# One nanobody, one mutant at a time: changing a binder to Ribonuclease VapC

Our target was Ribonuclease VapC from Actinomycetes bacterium, and our binder was a nanobody. Structures and verdicts alike were computed, not measured, so every rise or fall in affinity here is a prediction. Residues are numbered sequentially along each chain.

Target sequence: MTCVIDASLMVSYLIRDENSDLADPIVWNQATTVSHVPSLWLYEIASAFRLAELRKRITEEDTQIAMQGLKIMMVDHHHPSTESILEISRQTGLTVYDASYIALCLRDDLPLATLDKKLRSAAIELGIKVLV

Starting nanobody: QVQLQESGGGLVQAGGSLRLSCAASGRTFSIFDMGWFRQAPGTEREFVAAIRWSRGWTYYADSVKGRFTISIDKAKNTVYLQMNSLKPEDTAVYYCAARATDRDPDQPAYWGQGTQVTVSS

Computed backbone of the complex, before any changes:
């Protein structure tokens, strides 16, 4: 099923963390479809990889392998309007970064794949299907 | 291109064990991860376990944790699923799957043809 996919969920798939057992089946189910993401998604992933390196959870070689895994995903990048992102952020109390995921879901009528409780709760309240 | 062949399925009594194998051939040094999925009649295909090829990180569905073990033999390009303490609920066709970094962008994953596991009471 095509969906909007949270960067943190993708990172849990690409490198090992405490959520990886939940992330793997979700990402494997998306292997046959295009995933949709807001424009900051790649920066969020890069930041997570770099933080993991700084904390010595992964090496630079691990990051390079994870980047290869990222390339095998079929991903479309989107720019929801700044106005819609701000409106959703005010309504939900989400950061503008998290609100961008909700804005994309509402704009394109897409379900959301996320393990973040606050983002999940906001999505459900707004009638967005959550695939967690 | 990666080709997958499962083996090791069969009939086993509840409480018993089986070991599934999946041999990969072709461009196997491009494999990012491999996994096992299962499907019983009238149900959706269910994630069982996966392993990252390079680091050997393993992942399990809650329903199999503590009973199943996934492992790899890189020299043989083979992934294994050791299934212990089998239950009738584990009865399904088990599929091997792989994701590879050199795949055609239109080909998200490679799948085997499946192997039947039947657990009798």
């Amino acid at each position: 099923m095509t969906c909007v996919i949270d960067a943190s969920l993708m990172v849990s798939y690409l490198i090992r963390d405490e959520n990886s057992d939940l992330a793997d089946p979700i990402v494997w189910n998306q292997a046959t479809t295009v995933s949709h993401v807001p424009s900051l998604w790649l920066y969020e992933i890069a930041s997570a990889f770099r933080l993991a390196e700084l904390r010595k959870r992964i090496t630079e070689e691990d990051t390079q392998i994870a980047m290869q895994g990222l390339k095998i995903m079929m991903v479309d990048h989107h720019h929801p309007s700044t106005e819609s992102i701000l409106e959703i952020s005010r309504q939900t109390g989400l950061t503008v970064y998290d609100a961008s995921y909700i804005a994309l879901c509402l704009r394109d009528d897409l379900p959301l794949a996320t393990l973040d409780k606050k983002l999940r709760s906001a999505a459900i309240e707004l009638g967005i299907k959550v695939l967690v | 291109q990666v080709q997958l062949q499962e083996s090791g399925g069969g009939l086993v009594q509840a409480g018993g064990s089986l070991r599934l194998s999946c041999a990969a051939s072709g461009r196997t040094f491009s494999i990012f991860d491999m996994g096992w999925f299962r499907q019983a009649p009238g149900t959706e295909r269910e994630f069982v376990a996966a392993i990252r090829w390079s680091r050997g990180w393993t992942y399990y569905a809650d329903s199999v944790k503590g009973r199943f073990t996934i492992s790899i033999d890189k020299a043989k390009n083979t992934v294994y699923l050791q299934m212990n303490s089998l239950k009738p609920e584990d009865t399904a066709v088990y599929y091997c799957a792989a994701r590879a970094t050199d795949r055609d962008p239109d080909q998200p994953a490679y799948w085997g043809q499946g192997t039947q596991v039947t657990v009798s009471s």

## Trial 1: D33N, R55W, A97T and A98V

We began with four substitutions spread over all three binding loops. In the parent, binder Asp33 (CDR1) hydrogen-bonded to target Tyr13 and packed against target Trp28, though it sat near the like-charged target Asp24. Binder Arg55 (CDR2) formed a salt bridge with target Asp62. In CDR3, binder Ala97 packed on target Trp28, while its neighbor Ala98 only grazed it.

Predicted affinity decreased sharply, and the parent stayed. The model could not place this mutant reliably, so we had no new contacts to read. R55W did remove a positive charge that had faced an acidic residue, which may have hurt, but four changes at once leave the blame unassigned.

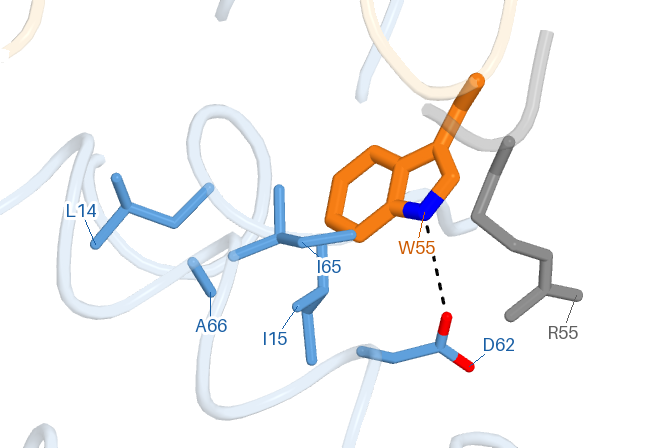
Close-up of R55W, with the old side chain in gray, the new one in orange and target residues in blue, including Asp62 and Ile65. In every panel, a dashed line is a polar contact in that particular model; the description keeps to bonds found in a majority of the models.

## Trial 2: F32P

Next came a single substitution in CDR1. Binder Phe32 lay against four target residues: Tyr13, Ile65, Gly69 and Ile72. Proline is smaller, not aromatic, and restricts the backbone.

Predicted affinity decreased, and the parent was kept. Again the mutant had no dependable pose. The likely reason is the loss of a large aromatic side chain from a mostly nonpolar patch, perhaps made worse by proline's stiffness.

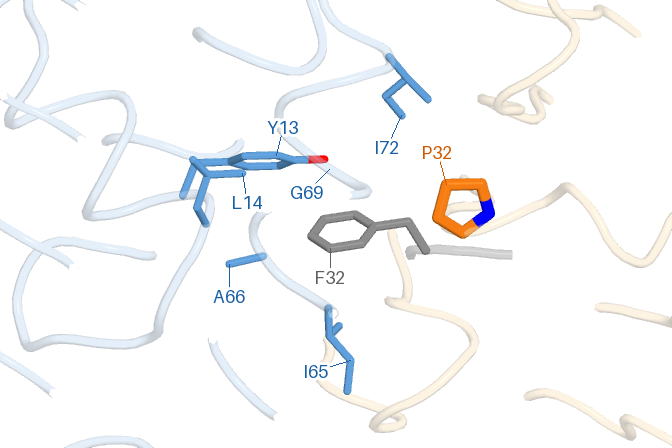
Close-up of F32P, with target Tyr13, Ile65, Gly69 and Ile72 among the residues drawn.

## Trial 3: R99L and T101V

We moved to CDR3 with two substitutions. Binder Arg99 hydrogen-bonded to target Tyr13 and packed on target Trp28 and Ile72. Binder Thr101 packed on target Gln68 and Ile72. Both residues were to become purely nonpolar, at the price of that hydrogen bond.

Predicted affinity increased, and this mutant became the new parent. Leu99 still packed on target Trp28 and Ile72, and Val101 added target Lys71 to its old contacts. Binder Asp33 now packed on target Tyr13 too, while Arg55 no longer packed on target Asp62. Nonpolar side chains probably suit the surface of Trp28 and Ile72 better, but the pair was tested together, so neither substitution earns the credit alone.

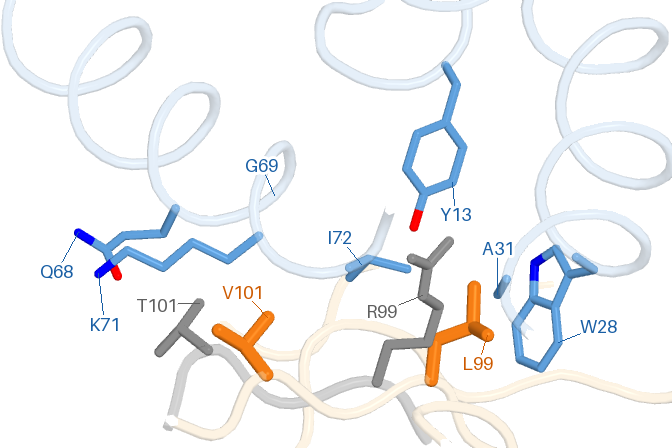
Close-up of R99L and T101V, with target Tyr13, Trp28, Gln68, Lys71 and Ile72 among the residues drawn.

## Trial 4: G35P

Binder Gly35, at the end of CDR1, had only marginal contact with target Trp28. Glycine has no side chain, so proline brought both bulk and rigidity.

Predicted affinity decreased, and the parent stood. Pro35 did pack on target Trp28, but binder Ala97 lost its own packing there. The new ring may have displaced a neighbor that already fitted, so one contact was traded for another.

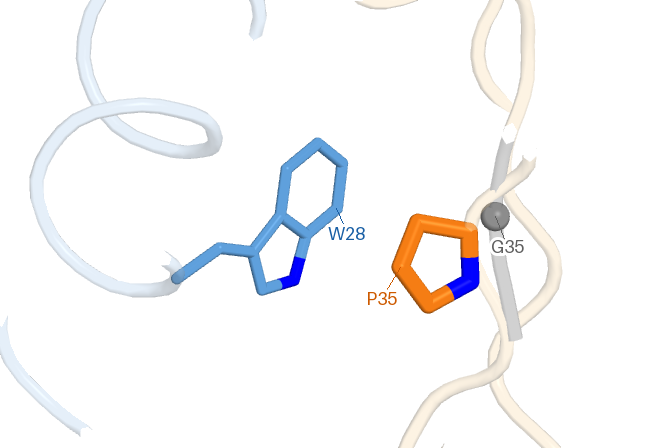
Close-up of G35P, with target Trp28 drawn.

## Trial 5: D33M, S54F, R55Y and A98I

Here four substitutions arrived together, each bringing a more hydrophobic side chain. Binder Asp33 hydrogen-bonded to target Tyr13 and packed on target Tyr13 and Trp28. In CDR2, binder Ser54 lightly touched target Ile65, and binder Arg55 held its salt bridge with target Asp62. Binder Ala98 still only brushed target Trp28.

Predicted affinity decreased by a large margin, and the parent remained. No trustworthy pose emerged. Losing the charged partner of Asp62 is one plausible cause, and crowding from the larger side chains is another; the test could not separate them.

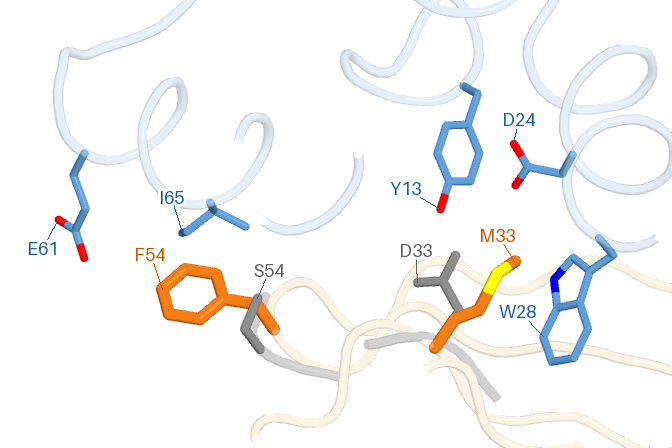
Close-up of D33M and S54F, with target Tyr13, Asp24, Trp28 and Ile65 among the residues drawn.

## Trial 6: W57Y

Binder Trp57, in CDR2, packed on target Asp62 in the parent. The substitution exchanged one aromatic residue for a smaller one carrying a hydroxyl.

Predicted affinity was essentially unchanged, and the parent was retained. Tyr57 made only faint contact with target Arg16 and Asp62, and binder Tyr59 stopped packing on target Ser20. Those losses evidently cost little in the prediction, which suggests that tryptophan's extra size mattered little here.

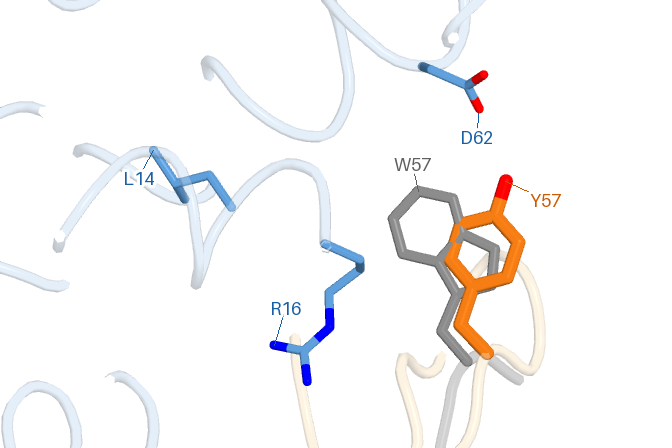
Close-up of W57Y, with target Leu14, Arg16 and Asp62 drawn.

## Trial 7: L99A

This mutant returned to CDR3 position 99, where the parent's Leu99 packed on target Trp28 and Ile72. Alanine kept the nonpolar character but gave up most of the size.

Predicted affinity decreased, so Leu99 stayed. Ala99 still reached the same two target residues, while binder Tyr59 again lost its packing on target Ser20. A smaller side chain probably covered less of the nonpolar surface, even with the same neighbors.

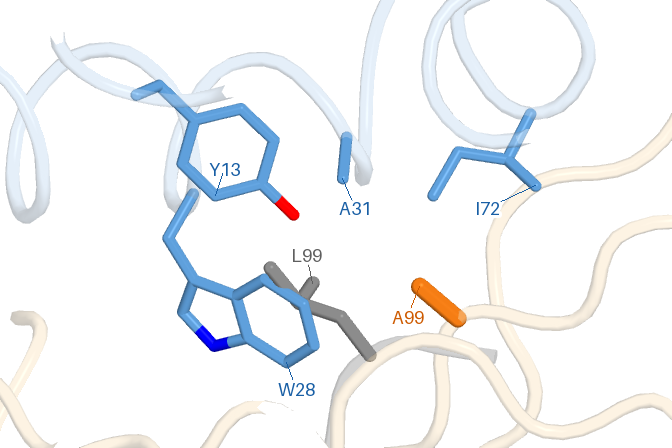
Close-up of L99A, with target Tyr13, Trp28, Ala31 and Ile72 drawn.

## Trial 8: R52L and L99F

What if position 99 grew instead? L99F came with R52L in CDR2. Binder Arg52 used its side chain to hydrogen-bond to the backbone of target Tyr13 and Leu14, while Leu99 packed on target Trp28 and Ile72.

Predicted affinity fell steeply, and the parent was unchanged. The mutant had no reliable pose. Leucine cannot make Arg52's hydrogen bonds, a likely part of the loss, but phenylalanine's separate effect stayed unknown.

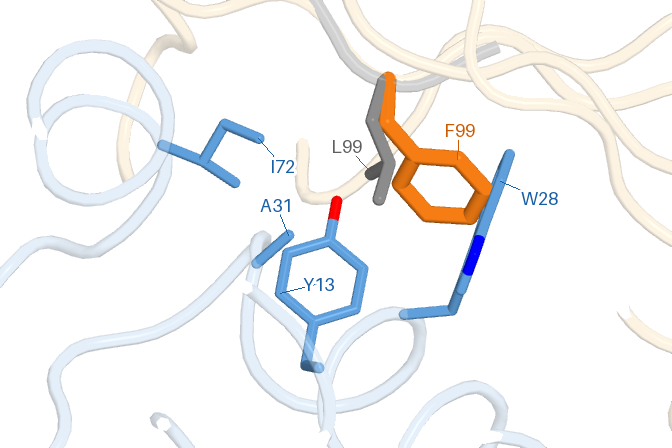
Close-up of L99F laid onto the parent's pose, with target Tyr13, Trp28, Ala31 and Ile72 drawn.

## Trial 9: F32L and A97M

Binder Phe32 still packed on target Tyr13, Ile65, Gly69 and Ile72, and binder Ala97 on target Trp28. One substitution trimmed an aromatic residue to an aliphatic one; the other lengthened a small side chain.

Predicted affinity decreased greatly, and the parent held. With no dependable pose, we could only infer. Losing the aromatic ring, crowding at position 97, or both could be responsible.

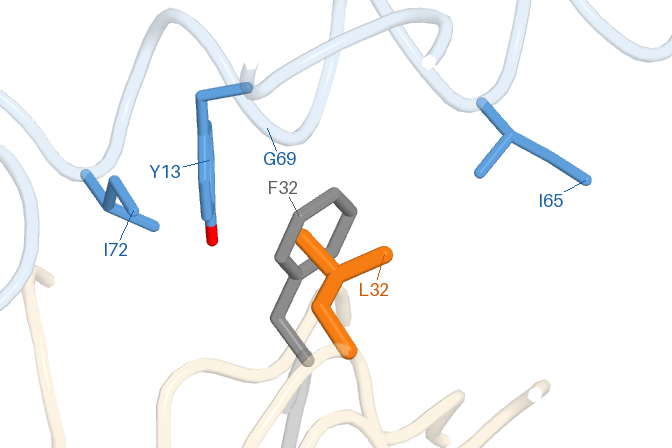
Close-up of F32L, with target Tyr13, Ile65, Gly69 and Ile72 drawn.

## Trial 10: F32M and D33Y

Two adjacent CDR1 residues changed here. Phe32 had its four-residue patch, and Asp33 had its hydrogen bond to target Tyr13, its packing on target Tyr13 and Trp28, and its like-charged neighbor, target Asp24. D33Y removed that repulsion.

Predicted affinity decreased, and the parent stayed in place. This time the model showed a shifted pose. Met32 packed on target Gln68 and Ile72, and Tyr33 on target Trp28 and Ile72. Binder Arg52 exchanged its bonds to the backbone of Tyr13 and Leu14 for one to target Gln68. Binder Phe47 gained contacts with target Trp28 and Asn29, but Tyr59 lost target Ser20. The new side chains probably did not fit the old arrangement, and the gains did not make up for it.

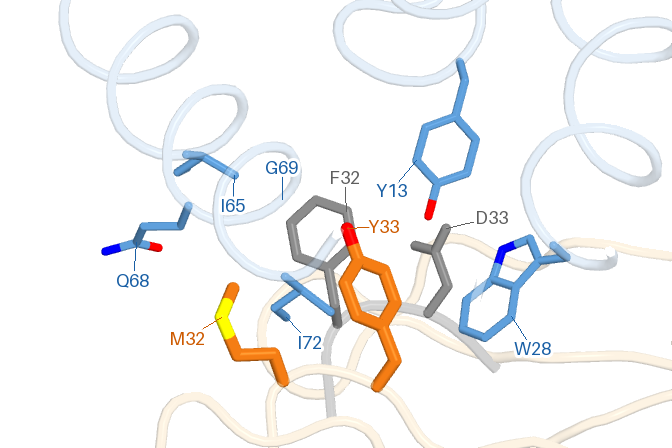
Close-up of F32M and D33Y, with target Tyr13, Trp28, Ile65, Gln68, Gly69 and Ile72 drawn.

## Trial 11: M34G and R52N

Binder Met34, in CDR1, barely met target Trp28. Binder Arg52 held the backbone of target Tyr13 and Leu14. Both were replaced by smaller residues.

Predicted affinity decreased, leaving the parent as it was. Gly34 kept the same marginal touch, but Asn52 had no steady contact with the target. The shorter, uncharged side chain probably could not replace arginine's reach, although M34G may have contributed.

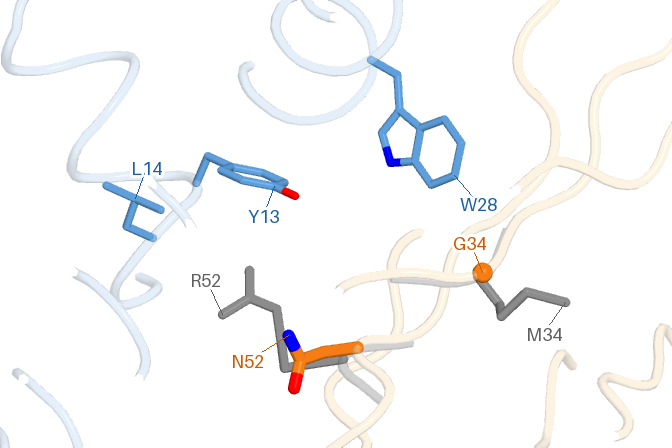
Close-up of R52N and M34G, with target Tyr13, Leu14 and Trp28 drawn.

## Trial 12: F32Q

Position 32 came up once more, alone. Glutamine replaced the aromatic ring of Phe32 with a polar amide, facing target Tyr13, Ile65, Gly69 and Ile72.

Predicted affinity decreased severely, and Phe32 remained. Gln32 packed only on target Gln68 and Ile72. Elsewhere, Phe47, Leu99 and Pro108 each gained a target contact, while Asp33, Arg52 and Tyr59 each lost one. A polar side chain was probably a poor substitute for an aromatic one on this patch.

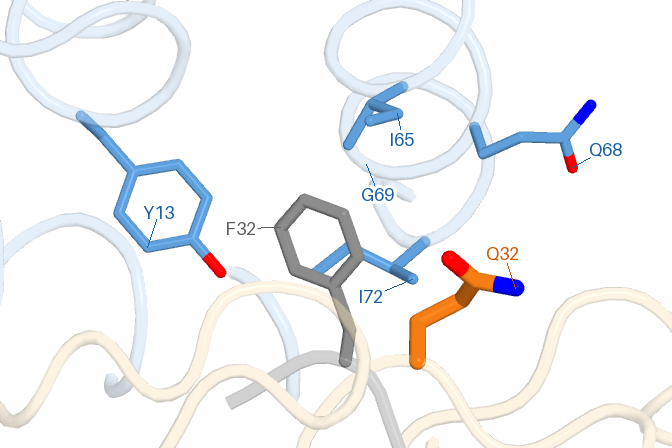
Close-up of F32Q, with target Tyr13, Ile65, Gln68, Gly69 and Ile72 drawn.

## Trial 13: R52Y

Now Arg52 was changed by itself. Its side chain bonded to the backbone of target Tyr13 and Leu14; tyrosine can also hydrogen-bond, but it is aromatic and uncharged.

Predicted affinity decreased, and Arg52 was kept. Yet Tyr52 preserved both hydrogen bonds and added packing on the same two target residues, and binder Leu99 gained target Ala31. The contacts alone do not explain this result.

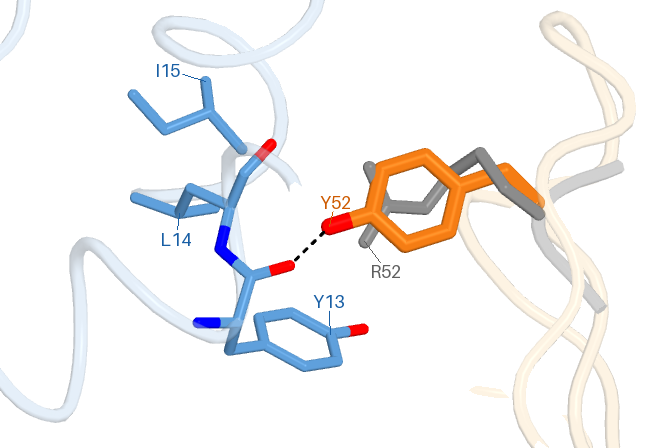
Close-up of R52Y, with target Tyr13, Leu14 and Ile15 drawn.

## Trial 14: D33E

Binder Asp33 hydrogen-bonded to target Tyr13, packed on target Tyr13 and Trp28, and sat near target Asp24. Glutamate kept the negative charge, and therefore the like-charge problem, but was slightly longer.

Predicted affinity increased, and this mutant became the parent. Glu33 hydrogen-bonded to target Trp28 and packed on it, with Asp24 still close by. The extra length probably helped it engage Trp28.

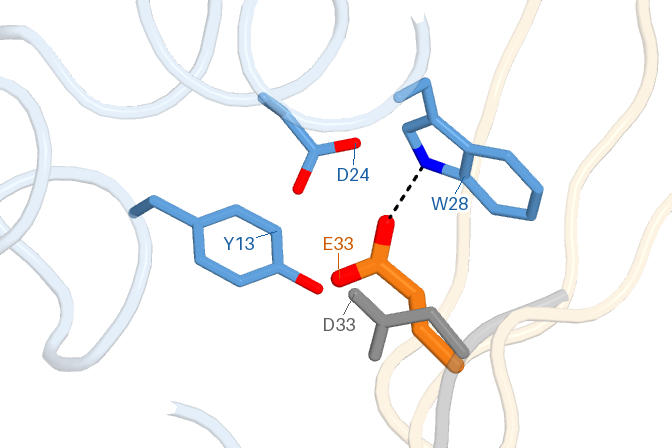
Close-up of D33E, with target Tyr13, Asp24 and Trp28 drawn.

## Trial 15: F29S, S54A, P105S and D106S

The last mutant carried four substitutions. Binder Phe29 (CDR1), Pro105 and Asp106 (both CDR3) had no steady target contact. Binder Ser54 packed on target Ile65.

Predicted affinity increased, and the mutant was carried forward. Ala54 still packed on target Ile65, Ser106 just reached target Met74, and Ser29 and Ser105 stayed free of the target. Binder Arg52 gained packing on target Tyr13, while Val101 lost target Ile72. These small shifts do not explain the gain, and no single substitution can claim it.

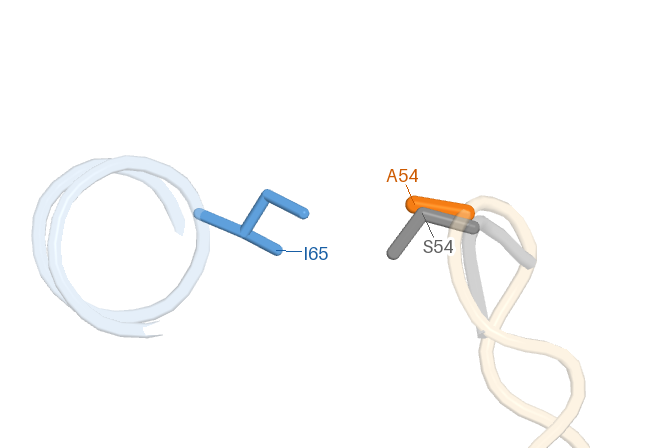
Close-up of S54A, with target Ile65 drawn.

## The final design

This last mutant was the best of the series, with a predicted affinity far above that of the starting nanobody.

Final nanobody: QVQLQESGGGLVQAGGSLRLSCAASGRTSSIFEMGWFRQAPGTEREFVAAIRWARGWTYYADSVKGRFTISIDKAKNTVYLQMNSLKPEDTAVYYCAALAVDRDSSQPAYWGQGTQVTVSS

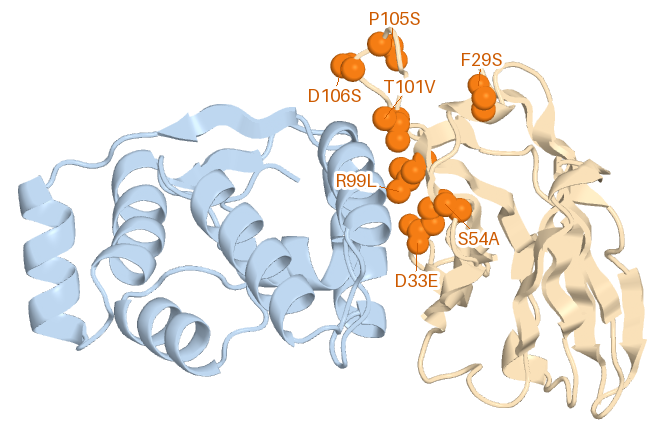
The whole final complex, with the target in pale blue, the binder in pale orange and the side chains that differ from the start as orange spheres.

## What this target wants from a binder

The predictions favor a large aromatic residue at binder position 32, against target Tyr13, Ile65, Gly69 and Ile72. Proline and glutamine each failed there alone; leucine and methionine failed only in company.

At position 99, they favor a mid-sized nonpolar side chain against target Trp28 and Ile72. Leucine arrived in a winning pair, alanine alone was worse, and phenylalanine was never isolated. Valine at 101 shares the credit with Leu99.

Position 33 favors an acid that reaches Trp28, with glutamate ahead of aspartate despite nearby Asp24. Position 52 favors arginine: tyrosine alone was worse, and leucine and asparagine lost in combinations. Keeping Arg55 opposite target Asp62 looks prudent, though its replacements were never tested alone. Position 57 tolerated either tryptophan or tyrosine.

Avoid proline at 35, and be wary of enlarging Ala97, which fared badly only in combinations. Finally, a contact list is a guide, not a verdict: Tyr52 gained contacts and still lost predicted affinity.